# Editing a minibinder against a universal stress protein

The starting design is an 88-residue minibinder that lays a helix and a strand against its target, a universal stress protein from Ferrovum sp. All structures and verdicts on binding here are computed, and none comes from an experiment.

Target: MFTHLLIATDGSELSHKALTGGLGLAKDLQAKVTVYCAVIQYLPTSEFIVESPLEVMKQLEGIVDQHLAEAQTLACSLKVPIETRKSIELSAYEGIIECARAQGCDLILMASHGRRGLTGLILGSETQKVLTHSKIPVLVFR

Starting design: EEELRELLRRLREALREFMRKNGLNPTAREIDALARFLLRNAPDADIELVFPDPDDNTRYVFWVRLGDDDDDDAPSFYVSAYVDDDDQ

Co-folded model of the target and the binder:
């Protein structure tokens, strides 16, 4: 059942921990790995835009490409084969859910900024949305 | 050594029961990999395995707590359930 993991990353230190731990888990499971990073769509709200929306989106995509390249370097150093995916989204949770579905992933790993409270997990908004919409288990790093 | 092996055995049993209650039938390898992953990472990060219930927004959470502030307790692991109150 755990044969294909999706590991979401945003380049943060916590998402790097999720990536490192997830690659170790995938190695022990002998599972395939897809590393996913969303390109969050830029929606200008100011009348004074220096660059066109297309040029801003290319810059944002370049940042995501750098994150995925760093993930590939880490995976190679750990000897875990991965595939990388990106997509342009209004919010990351939509891309995470769709990528997991499209690739046939059966476990999602992601980082979430927050702390666990007495009654359970205090989640960031993207993590909460993934948990609300996911039909598969989710491992949350915090 | 012997206590670590017993802890791992108990964790595997708890994980298997937790996952079966959530409609999964994991293999022994999968249980072992998850158990070792949780133990390896629990001291340094809060890691939770979350099963969303598709029928009522209830989330079932499994986590491990080792050497918490209660130093005279055996290592333990928790299963909890909470309702997601986002009212979508």
């Amino acid at each position: 059942m755990f044969t294909h993991l999706l590991i979401a990353t945003d380049g943060s230190e916590l998402s790097h921990k999720a990536l490192t731990g997830g690659l170790g888990l995938a190695k022990d499971l002998q599972a395939k790995v897809t590393v996913y990073c969303a390109v969050i769509q830029y929606l200008p709200t100011s009348e004074f835009i220096v660059e066109s929306p297309l040029e801003v989106m290319k810059q944002l995509e370049g940042i995501v490409d750098q994150h995925l390249a760093e993930a590939q370097t880490l995976a190679c150093s750990l000897k875990v084969p991965i595939e990388t995916r990106k997509s342009i989204e209004l919010s990351a949770y939509e891309g995470i859910i769709e990528c997991a579905r499209a690739q046939g992933c059966d476990l999602i790993l992601m980082a979430s900024h927050g702390r666990r409270g007495l009654t359970g997990l205090i989640l960031g908004s993207e993590t909460q949305k993934v948990l609300t919409h996911s039909k598969i288990p989710v491992l949350v790093f915090r | 050594e012997e206590e670590l092996r017993e802890l791992l055995r108990r964790l595997r049993e708890a994980l298997r029961e937790f996952m079966r209650k959530n409609g999964l039938n994991p293999t022994a390898r999968e249980i072992d990999a998850l158990a070792r992953f949780l133990l390896r990472n629990a001291p340094d990060a809060d890691i939770e395995l979350v099963f969303p219930d598709p029928d009522d927004n209830t989330r079932y959470v499994f986590w491990v707590r080792l050497g918490d502030d209660d130093d005279d307790d055996a290592p333990s692991f928790y299963v909890s359930a909470y309702v997601d109150d986002d009212d979508q």

The binder's first strand pairs with a target strand, forming backbone hydrogen bonds from Glu48 to target Val140 and from Val50 to target Val138. On the binder's second helix, Leu34 and Phe37 cover a hydrophobic patch made of target Phe2, Leu25, Leu139 and Phe141, while Arg40 forms a salt bridge with target Asp28.

Each design below is made from, and compared with, the working design, meaning the best so far. Edited residues always belong to the binder.

## Design 1: Ala45→Arg, Asp84→Thr

What happens when one loop gains a positive charge and another loses a negative one?

Prediction: This design is superior by the score and becomes the working design. Ala45 has no steady contact, whereas arginine reaches target Leu14, Lys17, Phe141 and Arg142. Its long side chain may bury enough surface to offset the like charge of Lys17. Thr84 replaces a hydrogen bond to target Thr132 with packing, and either edit could contribute.

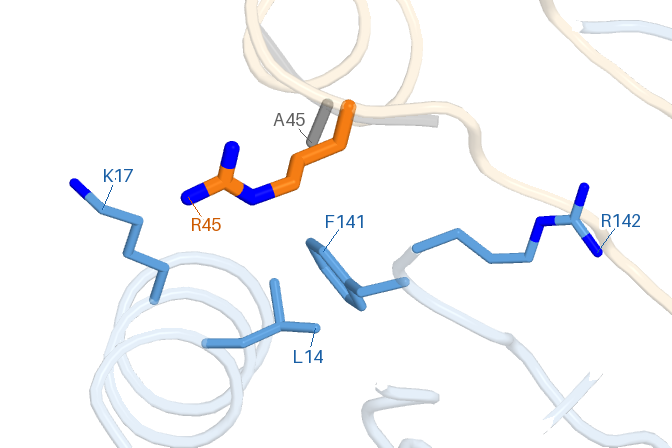
Ala45→Arg beside target Leu14, Lys17, Phe141 and Arg142, with the old side chain gray, the new one orange and target residues blue. Throughout, dashed lines are the polar contacts of just the one model drawn; some don't hold up in repeat predictions, and the text doesn't count them.

## Design 2: Leu34→Asp, Phe51→Asn, Arg59→Lys

How does the binder fare with two hydrophobic residues made polar and an arginine shortened?

Prediction: It is far inferior by the score, with no reliable placement on the target. In the working design, Leu34 rests on target Phe2 and Leu25, Phe51 on target Pro137, and Arg59 hydrogen-bonds to the target backbone. Burying aspartate in a hydrophobic patch is a likely cost, though the edits are not separated.

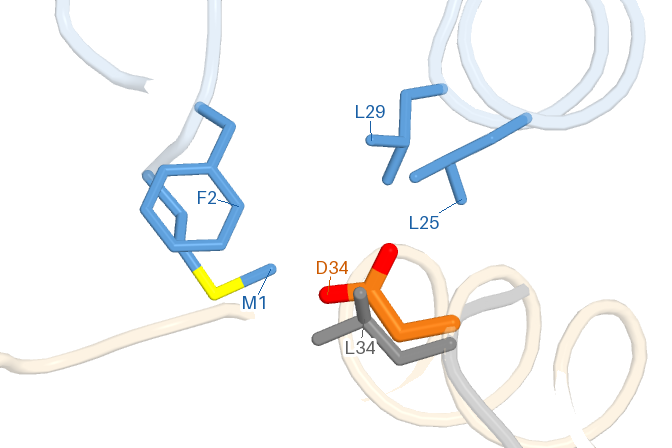
Leu34→Asp, laid onto the earlier design's pose, near target Met1, Phe2, Leu25 and Leu29.

## Design 3: Glu48→Asp, Pro52→Leu, Tyr82→Arg

What follows from these three edits in the strands?

Prediction: The result is far inferior by the score. Asp48 keeps the salt bridge to target Arg142 but loses the backbone bond to target Val140. Leu52 leaves target Lys135 and Ile136, where proline sits, and Arg82 only grazes target Leu121, against which tyrosine packs. The strand pairing may be loosening.

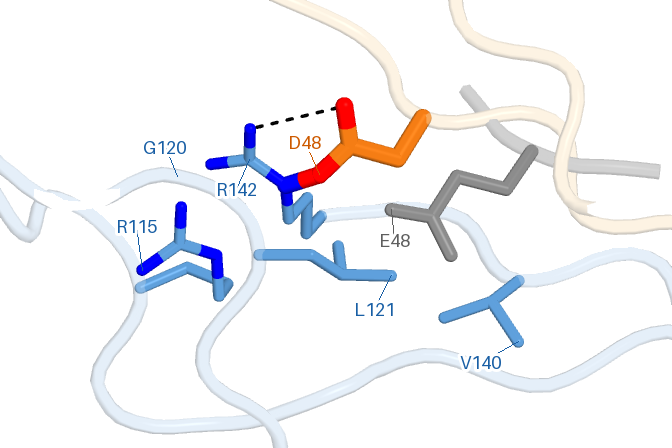
Glu48→Asp among target Leu121, Val140 and Arg142.

## Design 4: Arg36→Lys, Glu48→Asn

What is the effect of exchanging a basic residue and neutralizing an acid?

Prediction: The two designs are about level by the score, so the working design stays. Lys36 loses the salt bridge to target Asp28, and Asn48 loses the one to target Arg142 while keeping its backbone bond to target Val140. Neither bridge seems essential, perhaps because water competes for exposed charges.

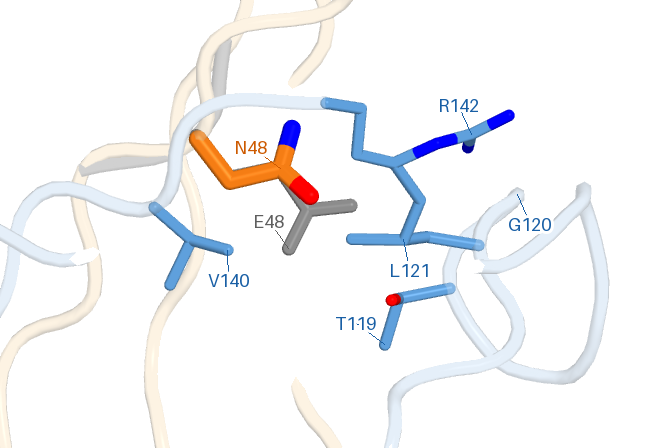
Glu48→Asn among target Leu121, Val140 and Arg142.

## Design 5: Asp46→Gln, Glu48→Asp, Thr84→Ser

Where do three modest polar edits leave the binder?

Prediction: They give a design that is superior by the score, and all three carry forward. Gln46 keeps its backbone bond to target Arg142, and Ser84 still rests on target Thr132. Asp48 retains both the bond to target Val140 and the salt bridge, and now also packs against Arg142. The shorter acid may fit more closely, but cannot be credited alone. It does show that aspartate here need not break the strand pairing.

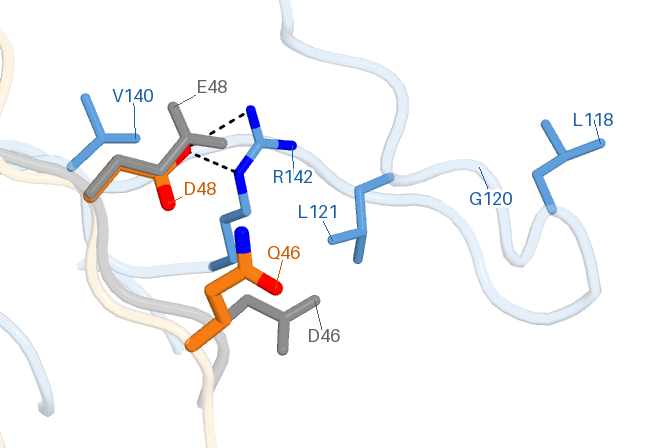
Glu48→Asp and Asp46→Gln near target Leu121, Val140 and Arg142.

## Design 6: Asp48→Glu, Pro52→Val

What if the first strand regains its glutamate and takes a valine?

Prediction: By the score, this is far inferior. Glu48 makes the same contacts as aspartate, but Val52 gives up target Lys135 and Ile136 and only brushes target Ser134. Suspicion falls on the loss of proline, whose ring restricts the backbone and may hold it against that target loop.

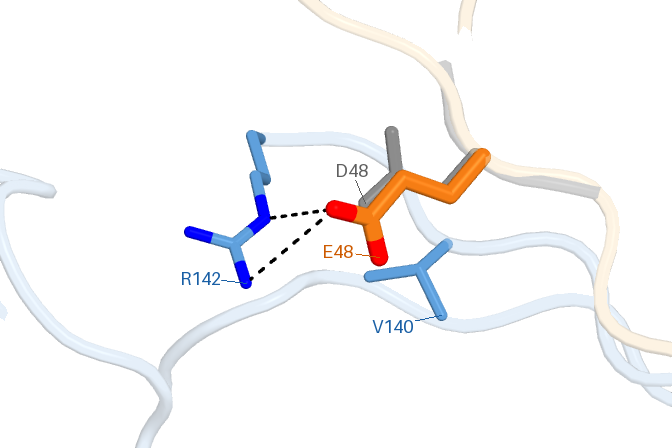
Asp48→Glu beside target Val140 and Arg142.

## Design 7: Met19→Phe, Pro52→Ile

How do larger hydrophobic residues fare in the first helix and first strand?

Prediction: The design is inferior by the score. Phe19 covers target Met1 and Phe2, as methionine does. Ile52 shifts from target Lys135 and Ile136 to Leu131, while binder Arg59 loses its hydrogen bonds to the backbone of target Leu131 and Thr132. The new packing apparently does not repay these losses.

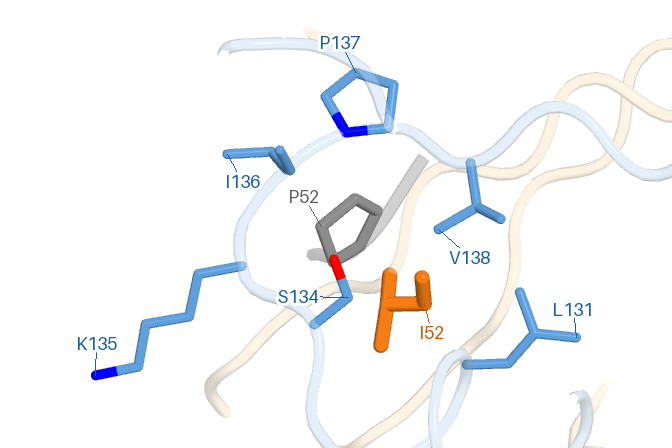
Pro52→Ile near target Leu131, Lys135, Ile136 and Pro137.

## Design 8: Ala33→Thr, Phe51→His

What comes of adding polarity to the second helix and first strand?

Prediction: The pair is far inferior by the score, and the binder's position becomes uncertain. Ala33 fits against target Asp28 and Leu29, where branched threonine may be too large. Histidine may also suit target Pro137 less well than phenylalanine does. Either edit could be responsible.

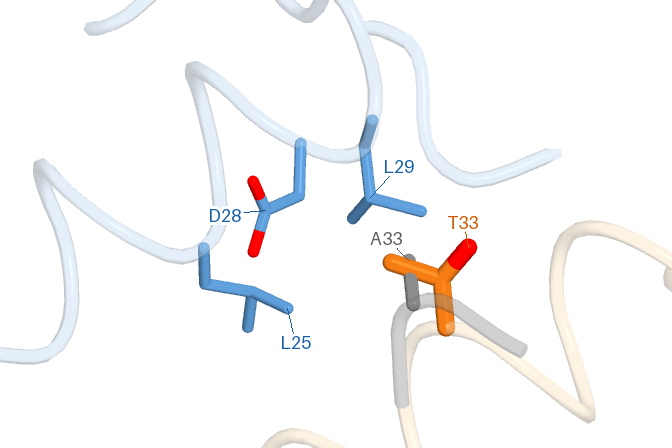
Ala33→Thr near target Leu25, Asp28 and Leu29.

## Design 9: Phe51→Val, Phe62→Leu

What happens when two strand phenylalanines become smaller aliphatic residues?

Prediction: Superior by the score, this becomes the working design. Val51 has only slight contact with target Pro137, and position 62 has no steady contact before or after. Elsewhere, binder Asn41 and Arg45 gain packing on target Phe141, and binder Glu30 bonds to the backbone of target Phe2. Valine favors strands and may help the binder settle, but the edited residues' own contacts do not explain the gain.

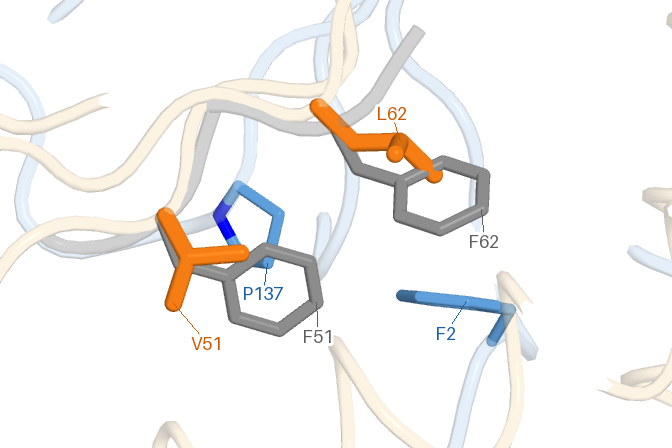
Phe51→Val and Phe62→Leu with target Phe2 and Pro137.

## Design 10: Pro52→Leu, Ala81→Val

How does added bulk in the first and third strands play out?

Prediction: It leaves the design far inferior by the score. Leu52 loses target Lys135 and Ile136 and finds no steady replacement, while neither residue at 81 holds a target contact. This again suggests a role for proline, although Val81 could disturb the binder's fold.

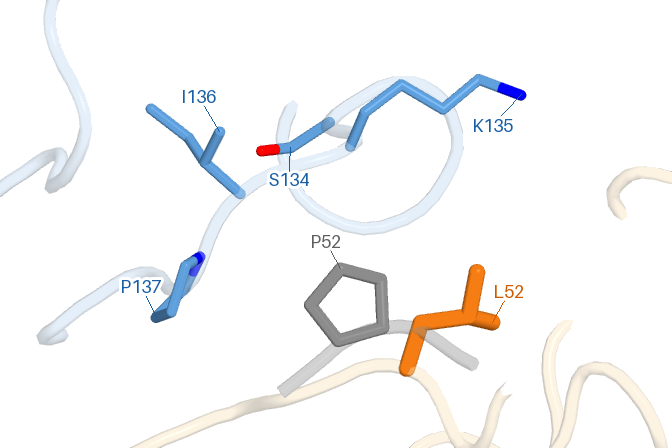
Pro52→Leu near target Ser134, Lys135, Ile136 and Pro137.

## Design 11: Pro26→Val, Arg40→Tyr, Arg45→Ala

What results from editing the second helix and the loops on either side?

Prediction: The outcome is far inferior by the score, and no dependable binding arrangement emerges. The edits replace the proline on target Met1, the arginine paired with target Asp28, and the arginine reaching target Leu14 and Phe141. Weakening several anchors together is a plausible cause.

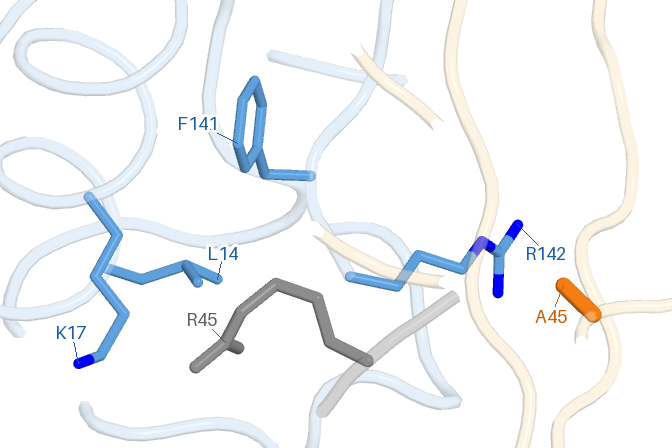
Arg45→Ala, laid onto the earlier design's pose, near target Leu14, Lys17, Phe141 and Arg142.

## Design 12: Met19→Ile, Leu49→Val, Ser84→Ala

How do two branched replacements and the removal of a hydroxyl compare?

Prediction: Together they are far inferior by the score. Ile19 loses methionine's contact with target Phe2, perhaps for lack of reach. Val49 still meets target Leu139, though it may fill the space less well, and Ala84 still meets target Thr132. The cost cannot be assigned to one edit.

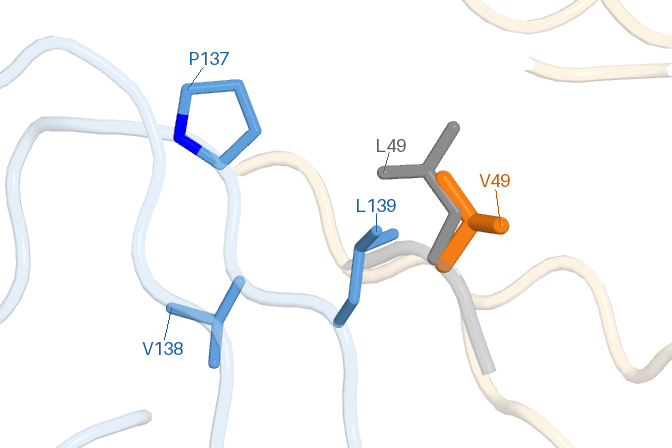
Leu49→Val beside target Pro137, Val138 and Leu139.

## Design 13: Phe18→Val, Asp68→Ser

What do smaller residues in the first helix and a loop do?

Prediction: This design is far inferior by the score. Neither position has a steady target contact before or after, and only binder Ser84's packing on target Thr132 disappears. The contacts explain little, though Phe18 may support the binder's own core.

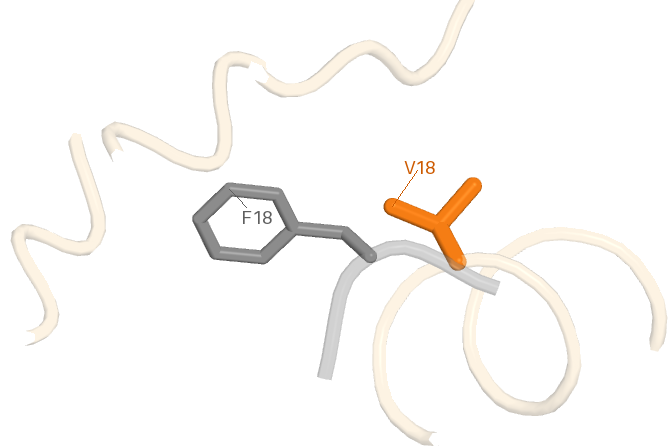
Phe18→Val, with no target residue close enough to be drawn.

## Design 14: Arg40→Tyr, Tyr82→Val

What if the second helix gains a tyrosine and the third strand loses one?

Prediction: The exchange is far inferior by the score. Neutral Tyr40 cannot keep the salt bridge to target Asp28, and Val82 loses a faint contact with target Leu131. Binder Arg45 also withdraws from target Lys17 and Arg142, suggesting effects beyond the edited sites.

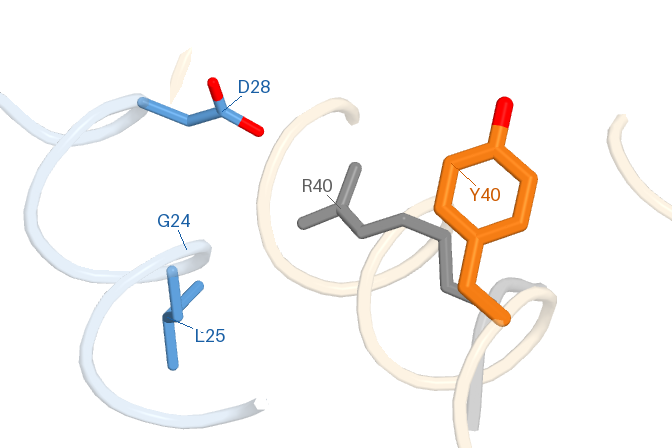
Arg40→Tyr near target Gly24, Leu25 and Asp28.

## Design 15: Pro52→Leu, Asp55→Arg, Asn57→Gly

How does leucine at 52 fare alongside edits to the following loop?

Prediction: Against the working design, it is far inferior by the score. Leu52 only skims target Ser134 and Lys135, losing proline's fit against Lys135 and Ile136. Positions 55 and 57 have no steady target contact in either design, though glycine could make the loop more flexible.

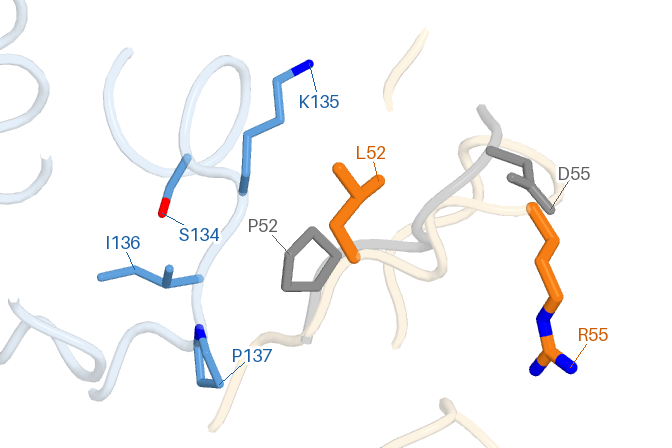
Pro52→Leu and Asp55→Arg with target Ser134, Lys135, Ile136 and Pro137.

## Design 16: Ala14→Glu, Leu24→Gln, Ser80→Val

What follows from these edits to a helix, a loop and a strand?

Prediction: The score marks this design as far inferior. Gln24 touches target Met1 as leucine does, and positions 14 and 80 remain without steady contacts. A polar amide may suit methionine poorly, or the fold may suffer, but the contacts leave the cause open.

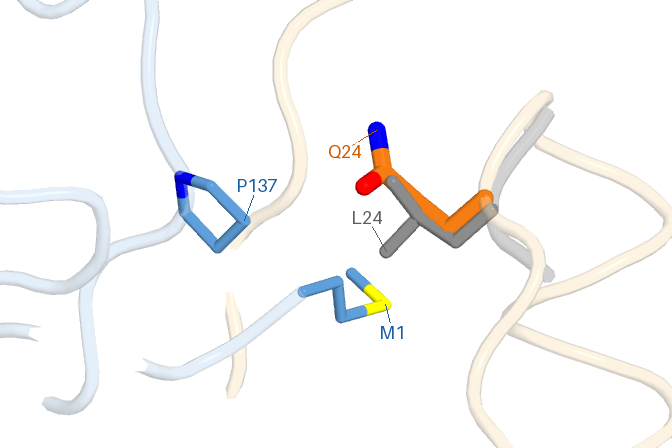
Leu24→Gln near target Met1 and Pro137.

## Design 17: Pro26→Ala, Arg45→Val, Gln46→Asp

How does the binder respond to three smaller loop residues?

Prediction: It is far inferior by the score. Ala26 stays on target Met1, and Asp46 keeps the backbone bond to target Arg142. Val45 retains target Leu14 and Phe141 but no longer reaches Lys17 or Arg142. Length may matter more here than relief from like charges, although Pro26 is replaced too.

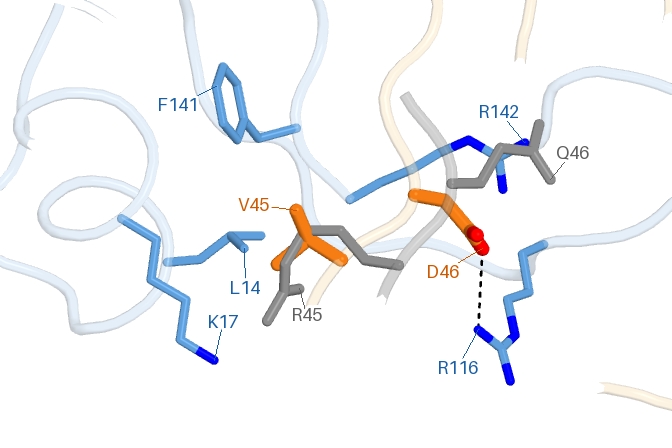
Arg45→Val and Gln46→Asp near target Leu14, Lys17, Phe141 and Arg142.

## Design 18: Leu34→Met, Arg40→Tyr

What do methionine and tyrosine bring to the second helix?

Prediction: They make a design that is inferior by the score. Met34 keeps target Phe2 and Leu25 and extends to Leu139, but Tyr40 again gives up target Asp28. The lost salt bridge may outweigh the added packing.

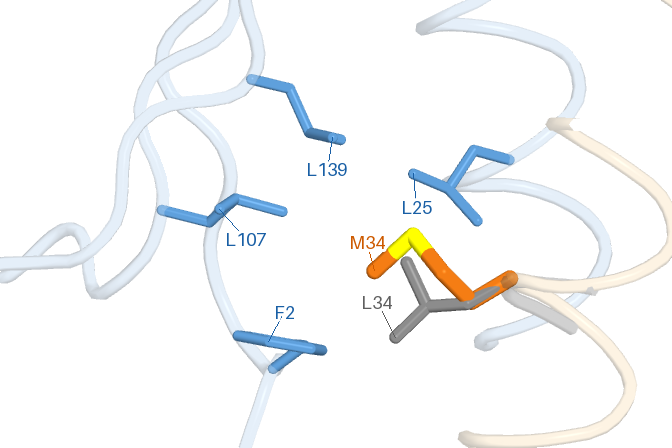
Leu34→Met among target Phe2, Leu25, Leu107 and Leu139.

## Design 19: Asn25→Ser, Gln88→Asn

What is the effect of shortening two polar loop residues?

Prediction: The score is essentially unchanged, and the working design stays. Either residue at 25 only brushes target Met1, and position 88 has no steady contact, so these conservative edits probably have little to disturb.

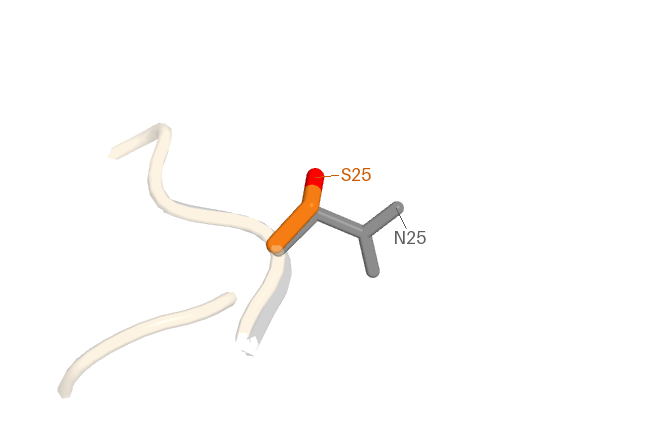
Asn25→Ser, with no target residue close enough to be drawn.

## What this target wants from a binder

The best overall is design 9, which is far superior to the start by the score and has a confidently predicted interface. It carries Ala45→Arg, Asp46→Gln, Glu48→Asp, Phe51→Val, Phe62→Leu and Asp84→Ser.

Final design: EEELRELLRRLREALREFMRKNGLNPTAREIDALARFLLRNAPDRQIDLVVPDPDDNTRYVLWVRLGDDDDDDAPSFYVSAYVSDDDQ

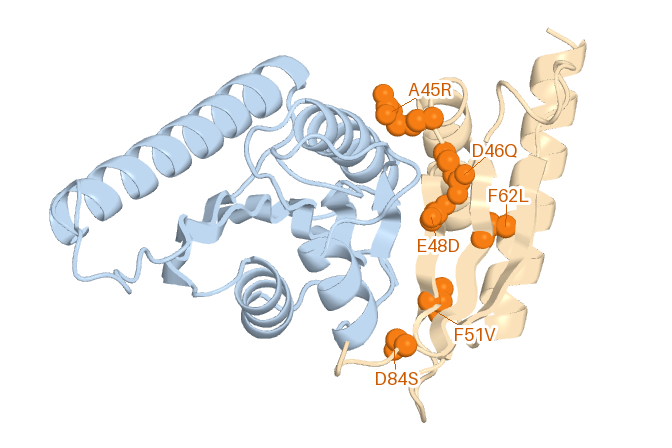
The whole final complex, with the target pale blue, the binder pale orange and side chains that differ from the start as orange spheres.

The predictions favor a binder strand whose backbone pairs with target Val138, Val140 and Arg142, beside hydrophobic residues at binder positions 19, 34, 37, 47 and 49 that cover target Phe2, Leu25, Leu139 and Phe141. They also favor small Ala33, compact Val51, and Pro52 against target Lys135 and Ile136. Around this center, they favor Arg40 opposite target Asp28 and a long Arg45 reaching toward target Leu14 and Arg142. Position 48 accepts several polar residues, with aspartate in the best design.

The edits to avoid are replacing Pro52, putting tyrosine at 40, shortening Arg45, and introducing polar residues at 33, 34 or 51. Residues away from the interface, such as Phe18, also call for care. Because every edit comes with at least one other, these preferences are inferences, best supported where the same pattern recurs.